# Side-chain substitutions in a nanobody designed against a YciI family protein

The target was a YciI family protein from Mucilaginibacter, possibly a single domain of it.

Target sequence: MTPVSAYKEPHHVMLVFEEKETVNPQHTCINERVNYYENLKNRGKVLLSGNFWNQAHDFIIVYVSSDTELEQIIDNDPAVRNNLLELVKAMPF

Starting nanobody, numbered sequentially along the chain: QVQLVESGGGLVRTGGSLRLSCAASGSSNLKYVFKWYRQAPGLQREWIATIGRHKLIFYASSVEGRFTGSRENEETVYLYLNNLEPEDTAVYYCEVSIIETDESYWGQGTQVTVSS

Computed backbone of the complex, before any changes:
């Protein structure tokens, strides 16, 4: 397992998310989440993004230069903020 | 301003175990990433583990499999040092970074000594 925080230069991380069982069925942030990752992609921070709402696992590949930037991206994900998805794996490459 | 309290170092025999702890104190709304480093005499400080939020825990290859990080809450993390060898002898440091500001704070270090 390659350590993320040993990087002193920008690198890619694949983030894997899983649906949480406490989701309110009428609560949705799909459009907000798409806009969130589209804005990050326009800033060069996302390699691949898309709508993964109904899949068993979602993943996003991000391009980050620090552990705090990685945490900011995860914390500000609308699905994470609304307790709809939980991060289950981060894989730097 | 954030204050760090490190503890848990000591003298152990080869094959022994220790638990290091690091607790940050500051405003209750701060969010932290914790990192562990060590510095053996005459060597550069070496990163050994990162303990983030969202169950993000990463290890240097030199300690993976032997050291285990955990997080009790937003302000407190542990580093379990298992199967210790004399080469693990070092001062162990905790660094905390505030996610929103990228500001970092360091502890004073705790000595770990592994006898053969």
């Amino acid at each position: 397992m390659t350590p993320v925080s040993a990087y002193k230069e920008p690198h890619h991380v694949m983030l894997v998310f899983e649906e949480k069982e406490t989701v309110n069925p009428q609560h949705t942030c799909i459009n907000e989440r798409v806009n969130y990752y589209e804005n990050l992609k326009n800033r060069g921070k996302v390699l691949l993004s898309g709508n993964f709402w109904n899949q068993a696992h979602d993943f996003i590949i991000v391009y980050v230069s620090s552990d705090t930037e990685l945490e900011q991206i995860i914390d500000n994900d609308p699905a994470v903020r609304n307790n709809l998805l939980e991060l289950v794996k981060a894989m730097p490459f | 301003q954030v204050q760090l309290v490190e503890s848990g170092g000591g003298l152990v025999r080869t094959g022994g175990s220790l638990r290091l702890s690091c607790a940050a104190s500051g405003s209750s709304n701060l969010k932290y990433v914790f990192k562990w480093y060590r510095q053996a005499p005459g060597l550069q400080r070496e990163w050994i583990a990162t303990i983030g939020r969202h169950k993000l825990i990463f290890y240097a290859s030199s300690v993976e499999g032997r050291f285990t990080g955990s997080r009790e809450n937003e302000e407190t993390v542990y580093l379990y040092l298992n199967n210790l060898e004399p080469e693990d002898t070092a001062v162990y440091y905790c660094e905390v970074s505030i996610i929103e500001t990228d500001e970092s704070y360091w502890g004073q270090g705790t000595q770990v000594t592994v006898s053969s």

All structures and binding outcomes here were predicted by computation, and none was measured in an experiment.

## 1. S97N

The first mutant, S97N, ranked about level with the starting design, which remained the baseline. Binder S97, in CDR3, only grazed T68 on a target helix, and asparagine did the same. The slightly larger polar side chain apparently fitted without adding anything useful.

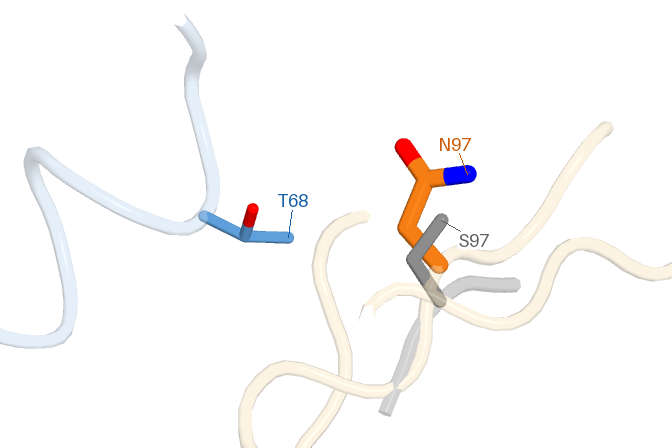
S97N beside target T68, with the old side chain in gray, the new one in orange and target residues in blue. In every panel, a dashed line is a polar contact in that particular model; the discussion ignores those that don't recur across predictions.

## 2. Y59F

Y59F was predicted to be harmless but no help, and was not kept. Neither ring at this CDR2 position held a steady contact with the target, which probably made the tyrosine hydroxyl dispensable. Nearby, binder L56 gained a contact with target E71, to no evident benefit.

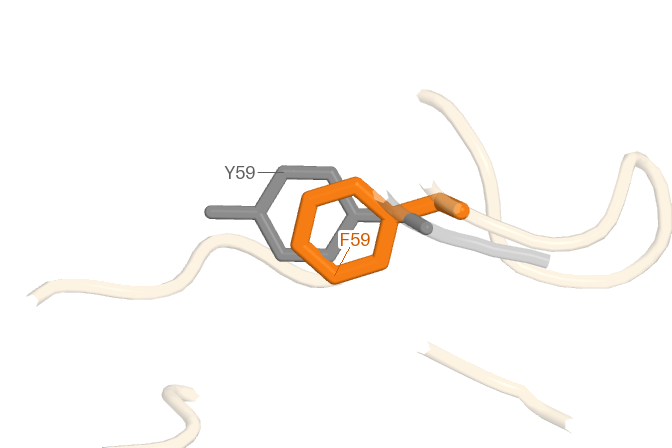
Y59F, with no target residue close enough to be drawn.

## 3. G52R/F58I

Predicted binding was far weaker with G52R/F58I, and the pair was discarded. In CDR2, G52 had lightly brushed target E71, while F58 had rested against target P92. The mutant could not be placed on the target with confidence. Arginine may have crowded a spot that glycine fitted, or isoleucine may have been a poor replacement for a flat ring, but this mutant could not separate the two.

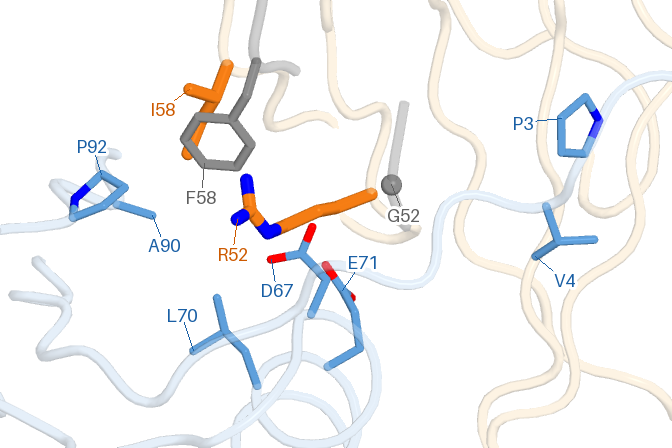
G52R/F58I with target residues including D67, L70, E71, A90 and P92.

## 4. D102T

D102T left the ranking essentially unchanged, so the baseline stood. In CDR3, D102 had leaned on target T68 and formed a hydrogen bond with it, whereas threonine only skimmed T68 and Q72. The pose shifted, and binder T50 gained a hydrogen bond to target D67, which may have offset the loss.

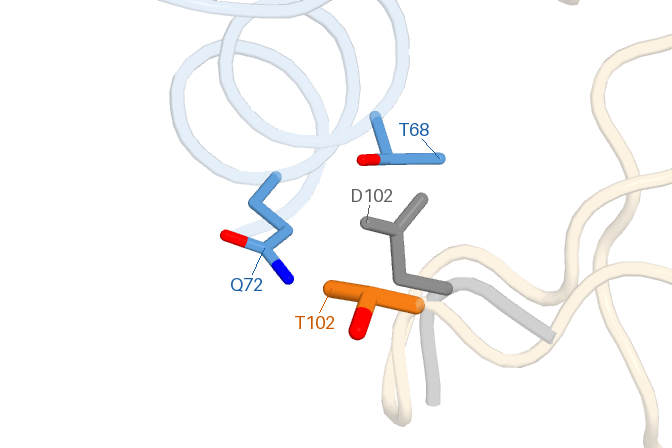
D102T near target T68 and Q72.

## 5. T50S

With T50S, predicted binding was neither stronger nor weaker, and threonine was retained. This CDR2 residue had made glancing contact with target S5 and D67, and serine kept only the touch on D67. The methyl group that distinguishes threonine from serine seemed to contribute little here.

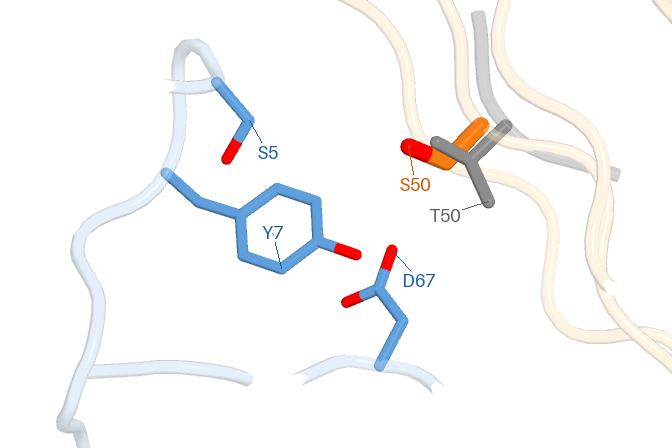
T50S with target S5, Y7 and D67.

## 6. G52T

The G52T mutant was predicted to bind far worse and was dropped. Glycine's slight contact with target E71 gave way to a complex with no reliable binding position. As the only substitution, threonine accounted for the loss. Glycine takes up little room and allows backbone angles that other residues resist, and either property could have mattered to CDR2. A residue can be important while making very little contact.

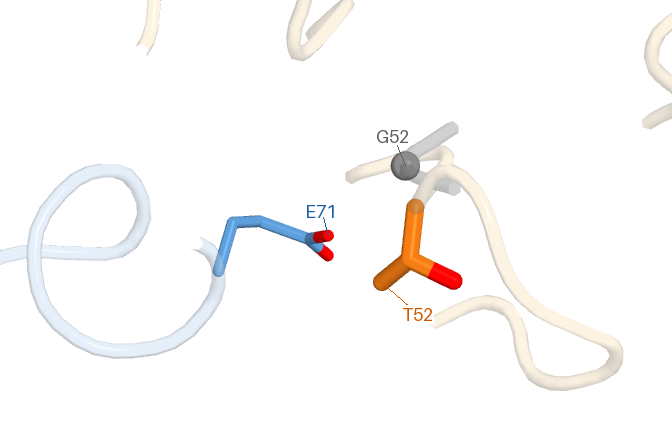
G52T next to target E71.

## 7. H54S

H54S ranked far lower than the baseline and was set aside. In CDR2, H54 had lain against target I74 and L87, bridging a helix and a strand, and had formed a hydrogen bond to D75. With serine, the predicted placement became uncertain. Serine can also form hydrogen bonds, but it was probably too short to cover the hydrophobic pair and reach the aspartate.

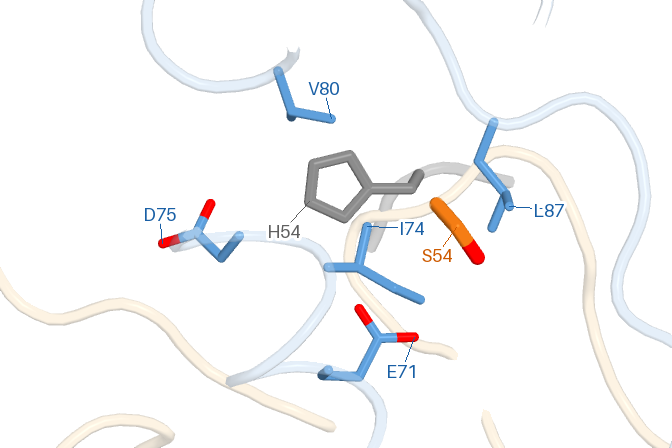
H54S among target E71, I74, D75, V80 and L87.

## 8. H54R

H54R was predicted to be helpful and became the new baseline. Arginine preserved histidine's contacts with target I74 and L87 and replaced the hydrogen bond to D75 with a salt bridge. Its hydrocarbon stem and positive tip plausibly suited a site with hydrophobic side chains next to an acid. Elsewhere, binder W47 came to rest on target Y7, and binder T50 settled against target D67 with a hydrogen bond.

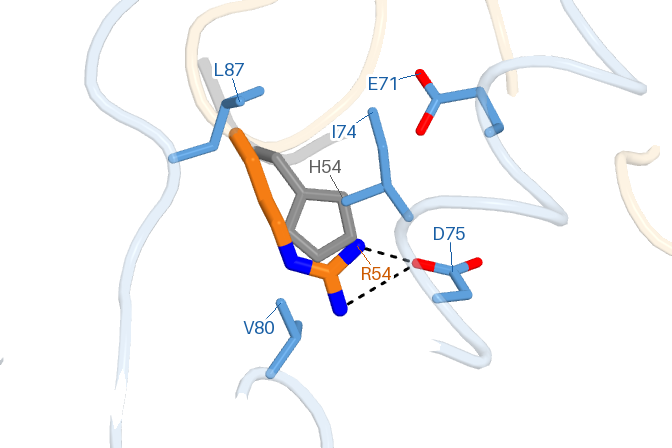
H54R with target residues including I74, D75 and L87.

## 9. G52S/R53G

G52S/R53G was predicted to be very harmful and was not carried forward. Binder R53 had lain along target E71, hydrogen-bonded to it through the backbone and formed a salt bridge with D75. The mutant yielded no dependable model of the complex. Removing the arginine side chain could explain this, but so could filling position 52, where every replacement for glycine came with the same uncertain placement.

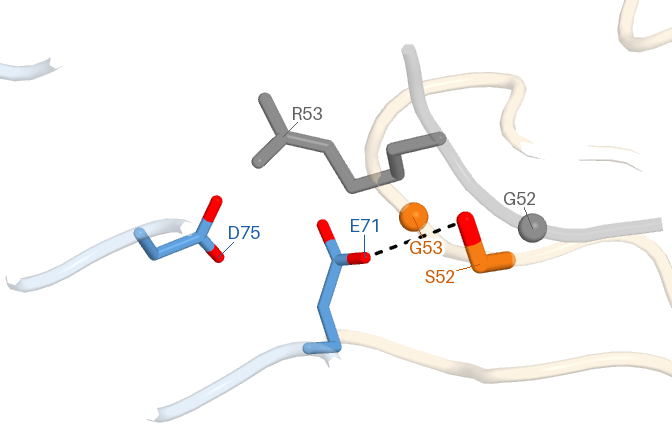
G52S/R53G beside target E71 and D75.

## 10. L30I/F58W

Predicted binding was stronger with L30I/F58W, and both substitutions entered the baseline. Position 30, in CDR1, had no lasting target contact before or after. F58 had touched target L70, A90 and P92, and tryptophan kept L70 and P92. Meanwhile, binder W106 gained a contact with target P3, and binder T50 no longer pressed against target D67. A broader ring might have suited the hydrophobic patch, but the contacts did not clearly explain the gain, and neither substitution was tested alone.

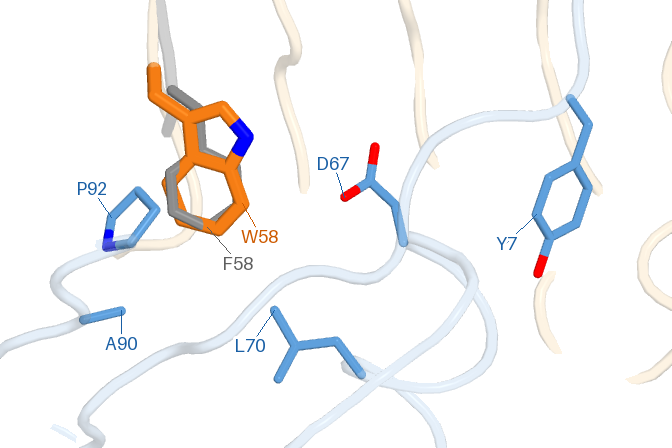
F58W with target Y7, D67, L70, A90 and P92.

## 11. S97G

S97G ranked far lower, so serine stayed. Its faint contact with target T68 disappeared, and the changes spread further. Binder K55 lost target V88, and binder L56 lost target L70 and E71. There were gains too, including a salt bridge from binder R54 to target E71, but they did not compensate. Since asparagine had been tolerated, position 97 may have needed a side chain to steady CDR3. The local contact alone did not explain so large a drop.

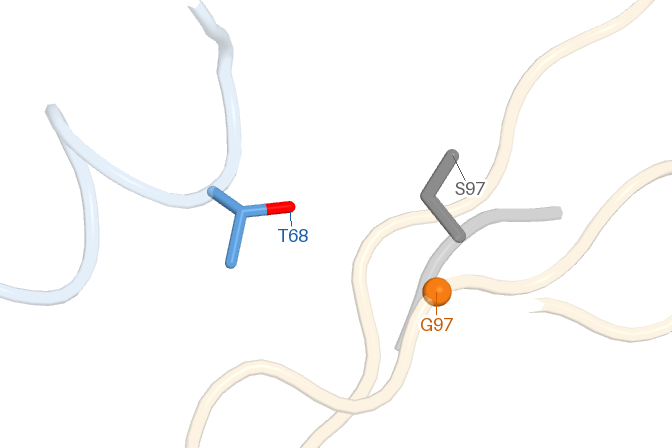
S97G near target T68.

## 12. R53K/S97T

The double mutant R53K/S97T was predicted to bind much worse and was also discarded. Lysine preserved arginine's backbone hydrogen bond to target E71 and its salt bridge with D75, and threonine sat more closely against target T68 than serine had. However, three binder residues lost packing partners on the target: K55 lost V88, L56 lost I74 and D102 lost T68. Two conservative substitutions may have unsettled the surrounding fit, though the share of each was unknown.

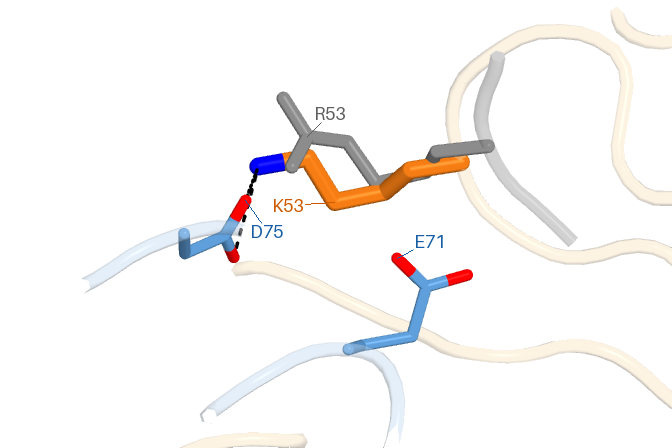
R53K with target E71 and D75.

## 13. K55V

K55V ranked higher and was adopted as the baseline. In CDR2, K55 had rested on L87 and V88 of a target strand, and valine kept both while adding K89. A compact hydrophobic side chain probably suited this stretch better than a long, flexible one, and it also removed a positive charge near the target lysine. K55 had formed a salt bridge with target E86 in the starting design, but that pairing was already absent before this substitution.

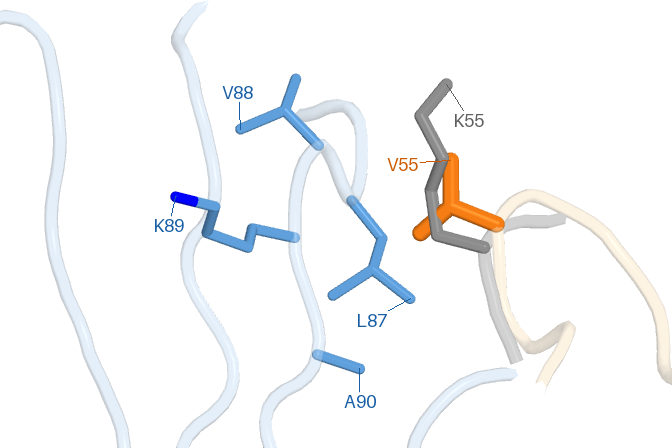
K55V along target L87, V88, K89 and A90.

## 14. L56I

L56I made no appreciable difference to predicted binding, and leucine was retained. In CDR2, L56 had nestled among target L70, E71, I74 and L87, while isoleucine reached only L70 and L87. Binder W58, in turn, gained contacts with target V13 and A90, including a hydrogen bond to the A90 backbone. The losses and gains may have roughly cancelled.

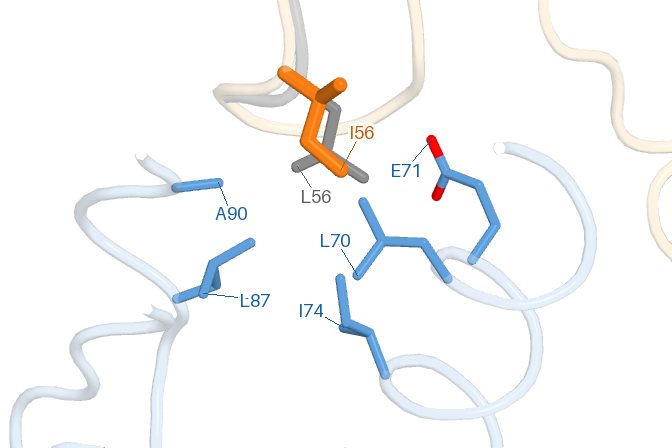
L56I among target L70, E71, I74, L87 and A90.

## 15. E100A

E100A was predicted to be harmless, but it offered no gain and was left out. Glutamate and alanine at this CDR3 position both made only marginal contact with target Q72. The negative charge seemed to matter little at this edge of the interface.

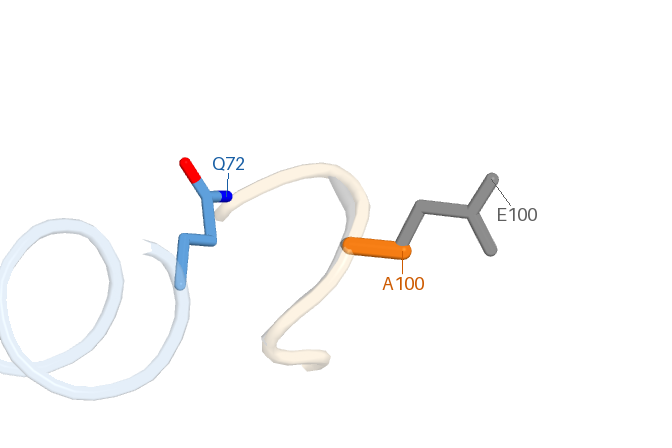
E100A near target Q72.

## 16. Y59H

The Y59H mutant ranked about the same as the baseline and did not replace it. Histidine, like tyrosine and phenylalanine before it, formed no steady contact with the target. Position 59 appeared indifferent to the choice among these rings.

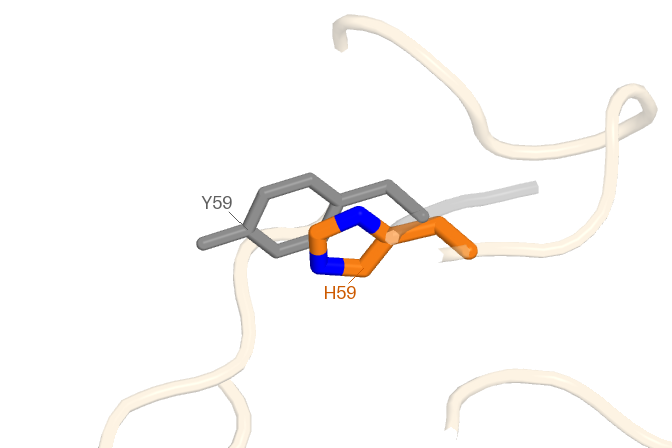
Y59H, with no target residue near enough to show.

## 17. R54H/W58F

Restoring two starting residues with R54H/W58F made predicted binding weaker, so the baseline held. Histidine made no stable target contact here, giving up arginine's hold on target I74 and L87 and its salt bridge with D75. Phenylalanine kept target L70 and P92 and regained A90, while binder T50 recovered its packing and hydrogen bond with target D67. The losses at position 54 agreed with the earlier advantage of H54R, although a contribution from W58F could not be excluded.

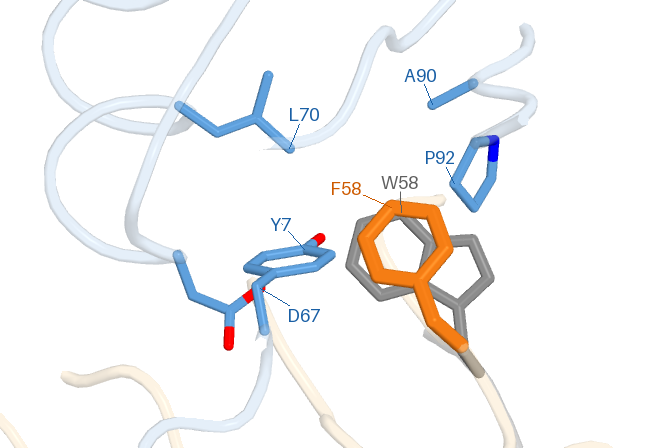
W58F with target residues including L70, A90 and P92.

## 18. S28P

S28P had no clear effect on predicted binding and was not kept. Neither serine nor proline at this CDR1 position engaged the target steadily. Proline restricts the backbone, but the loop apparently tolerated it.

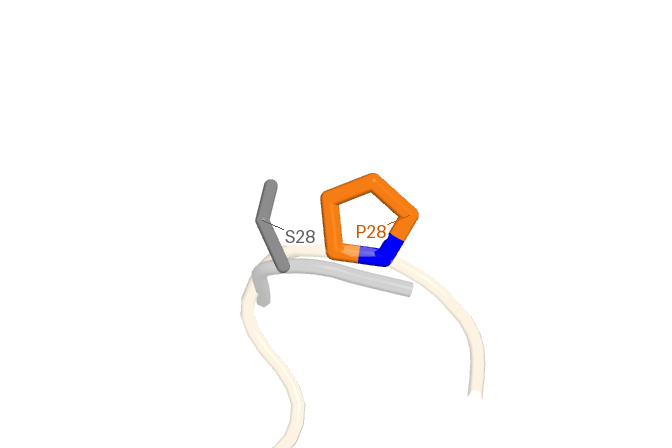
S28P, with no target residue within drawing range.

## The final design and what the target favors

The best design overall carried L30I/H54R/K55V/F58W. It was predicted to bind far better than the starting nanobody, with moderate confidence in the modelled interface.

Final sequence: QVQLVESGGGLVRTGGSLRLSCAASGSSNIKYVFKWYRQAPGLQREWIATIGRRVLIWYASSVEGRFTGSRENEETVYLYLNNLEPEDTAVYYCEVSIIETDESYWGQGTQVTVSS

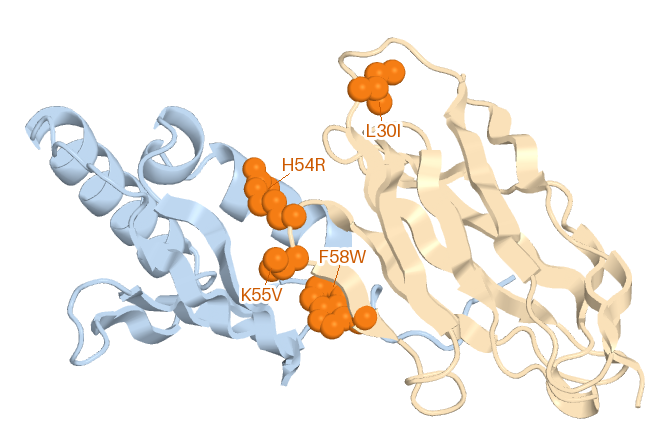
The final complex, with the target in pale blue, the binder in pale orange and the side chains that differ from the start as orange spheres.

The predictions favored an interface centered on CDR2, pairing positive charge with the target's acidic helix and hydrophobic side chains with the surface beside it. Binder R53 and R54 both formed salt bridges with target D75, and R54 also covered I74 and L87. Valine suited position 55, against target L87, V88 and K89, and either leucine or isoleucine served at 56, against target L70 and L87. Position 58 held an aromatic ring over target L70 and P92, with tryptophan favored only in combination with L30I.

Around this core, binder K35 formed a salt bridge with target D67, V33 and I99 rested on target E71, and framework residues Y37 and W47 touched target P3 and S5. These binder positions were never varied, so their preferences remained unknown. Positions 28, 50, 59, 100 and 102 tolerated the substitutions tried without gaining from them.

The predictions argued for keeping glycine at 52 and a small polar residue, serine or asparagine, at 97. They disfavored a short side chain such as serine at 54, glycine at 97 and the combination R53K/S97T, and both mutants that replaced R53 gave reason for caution about changing it.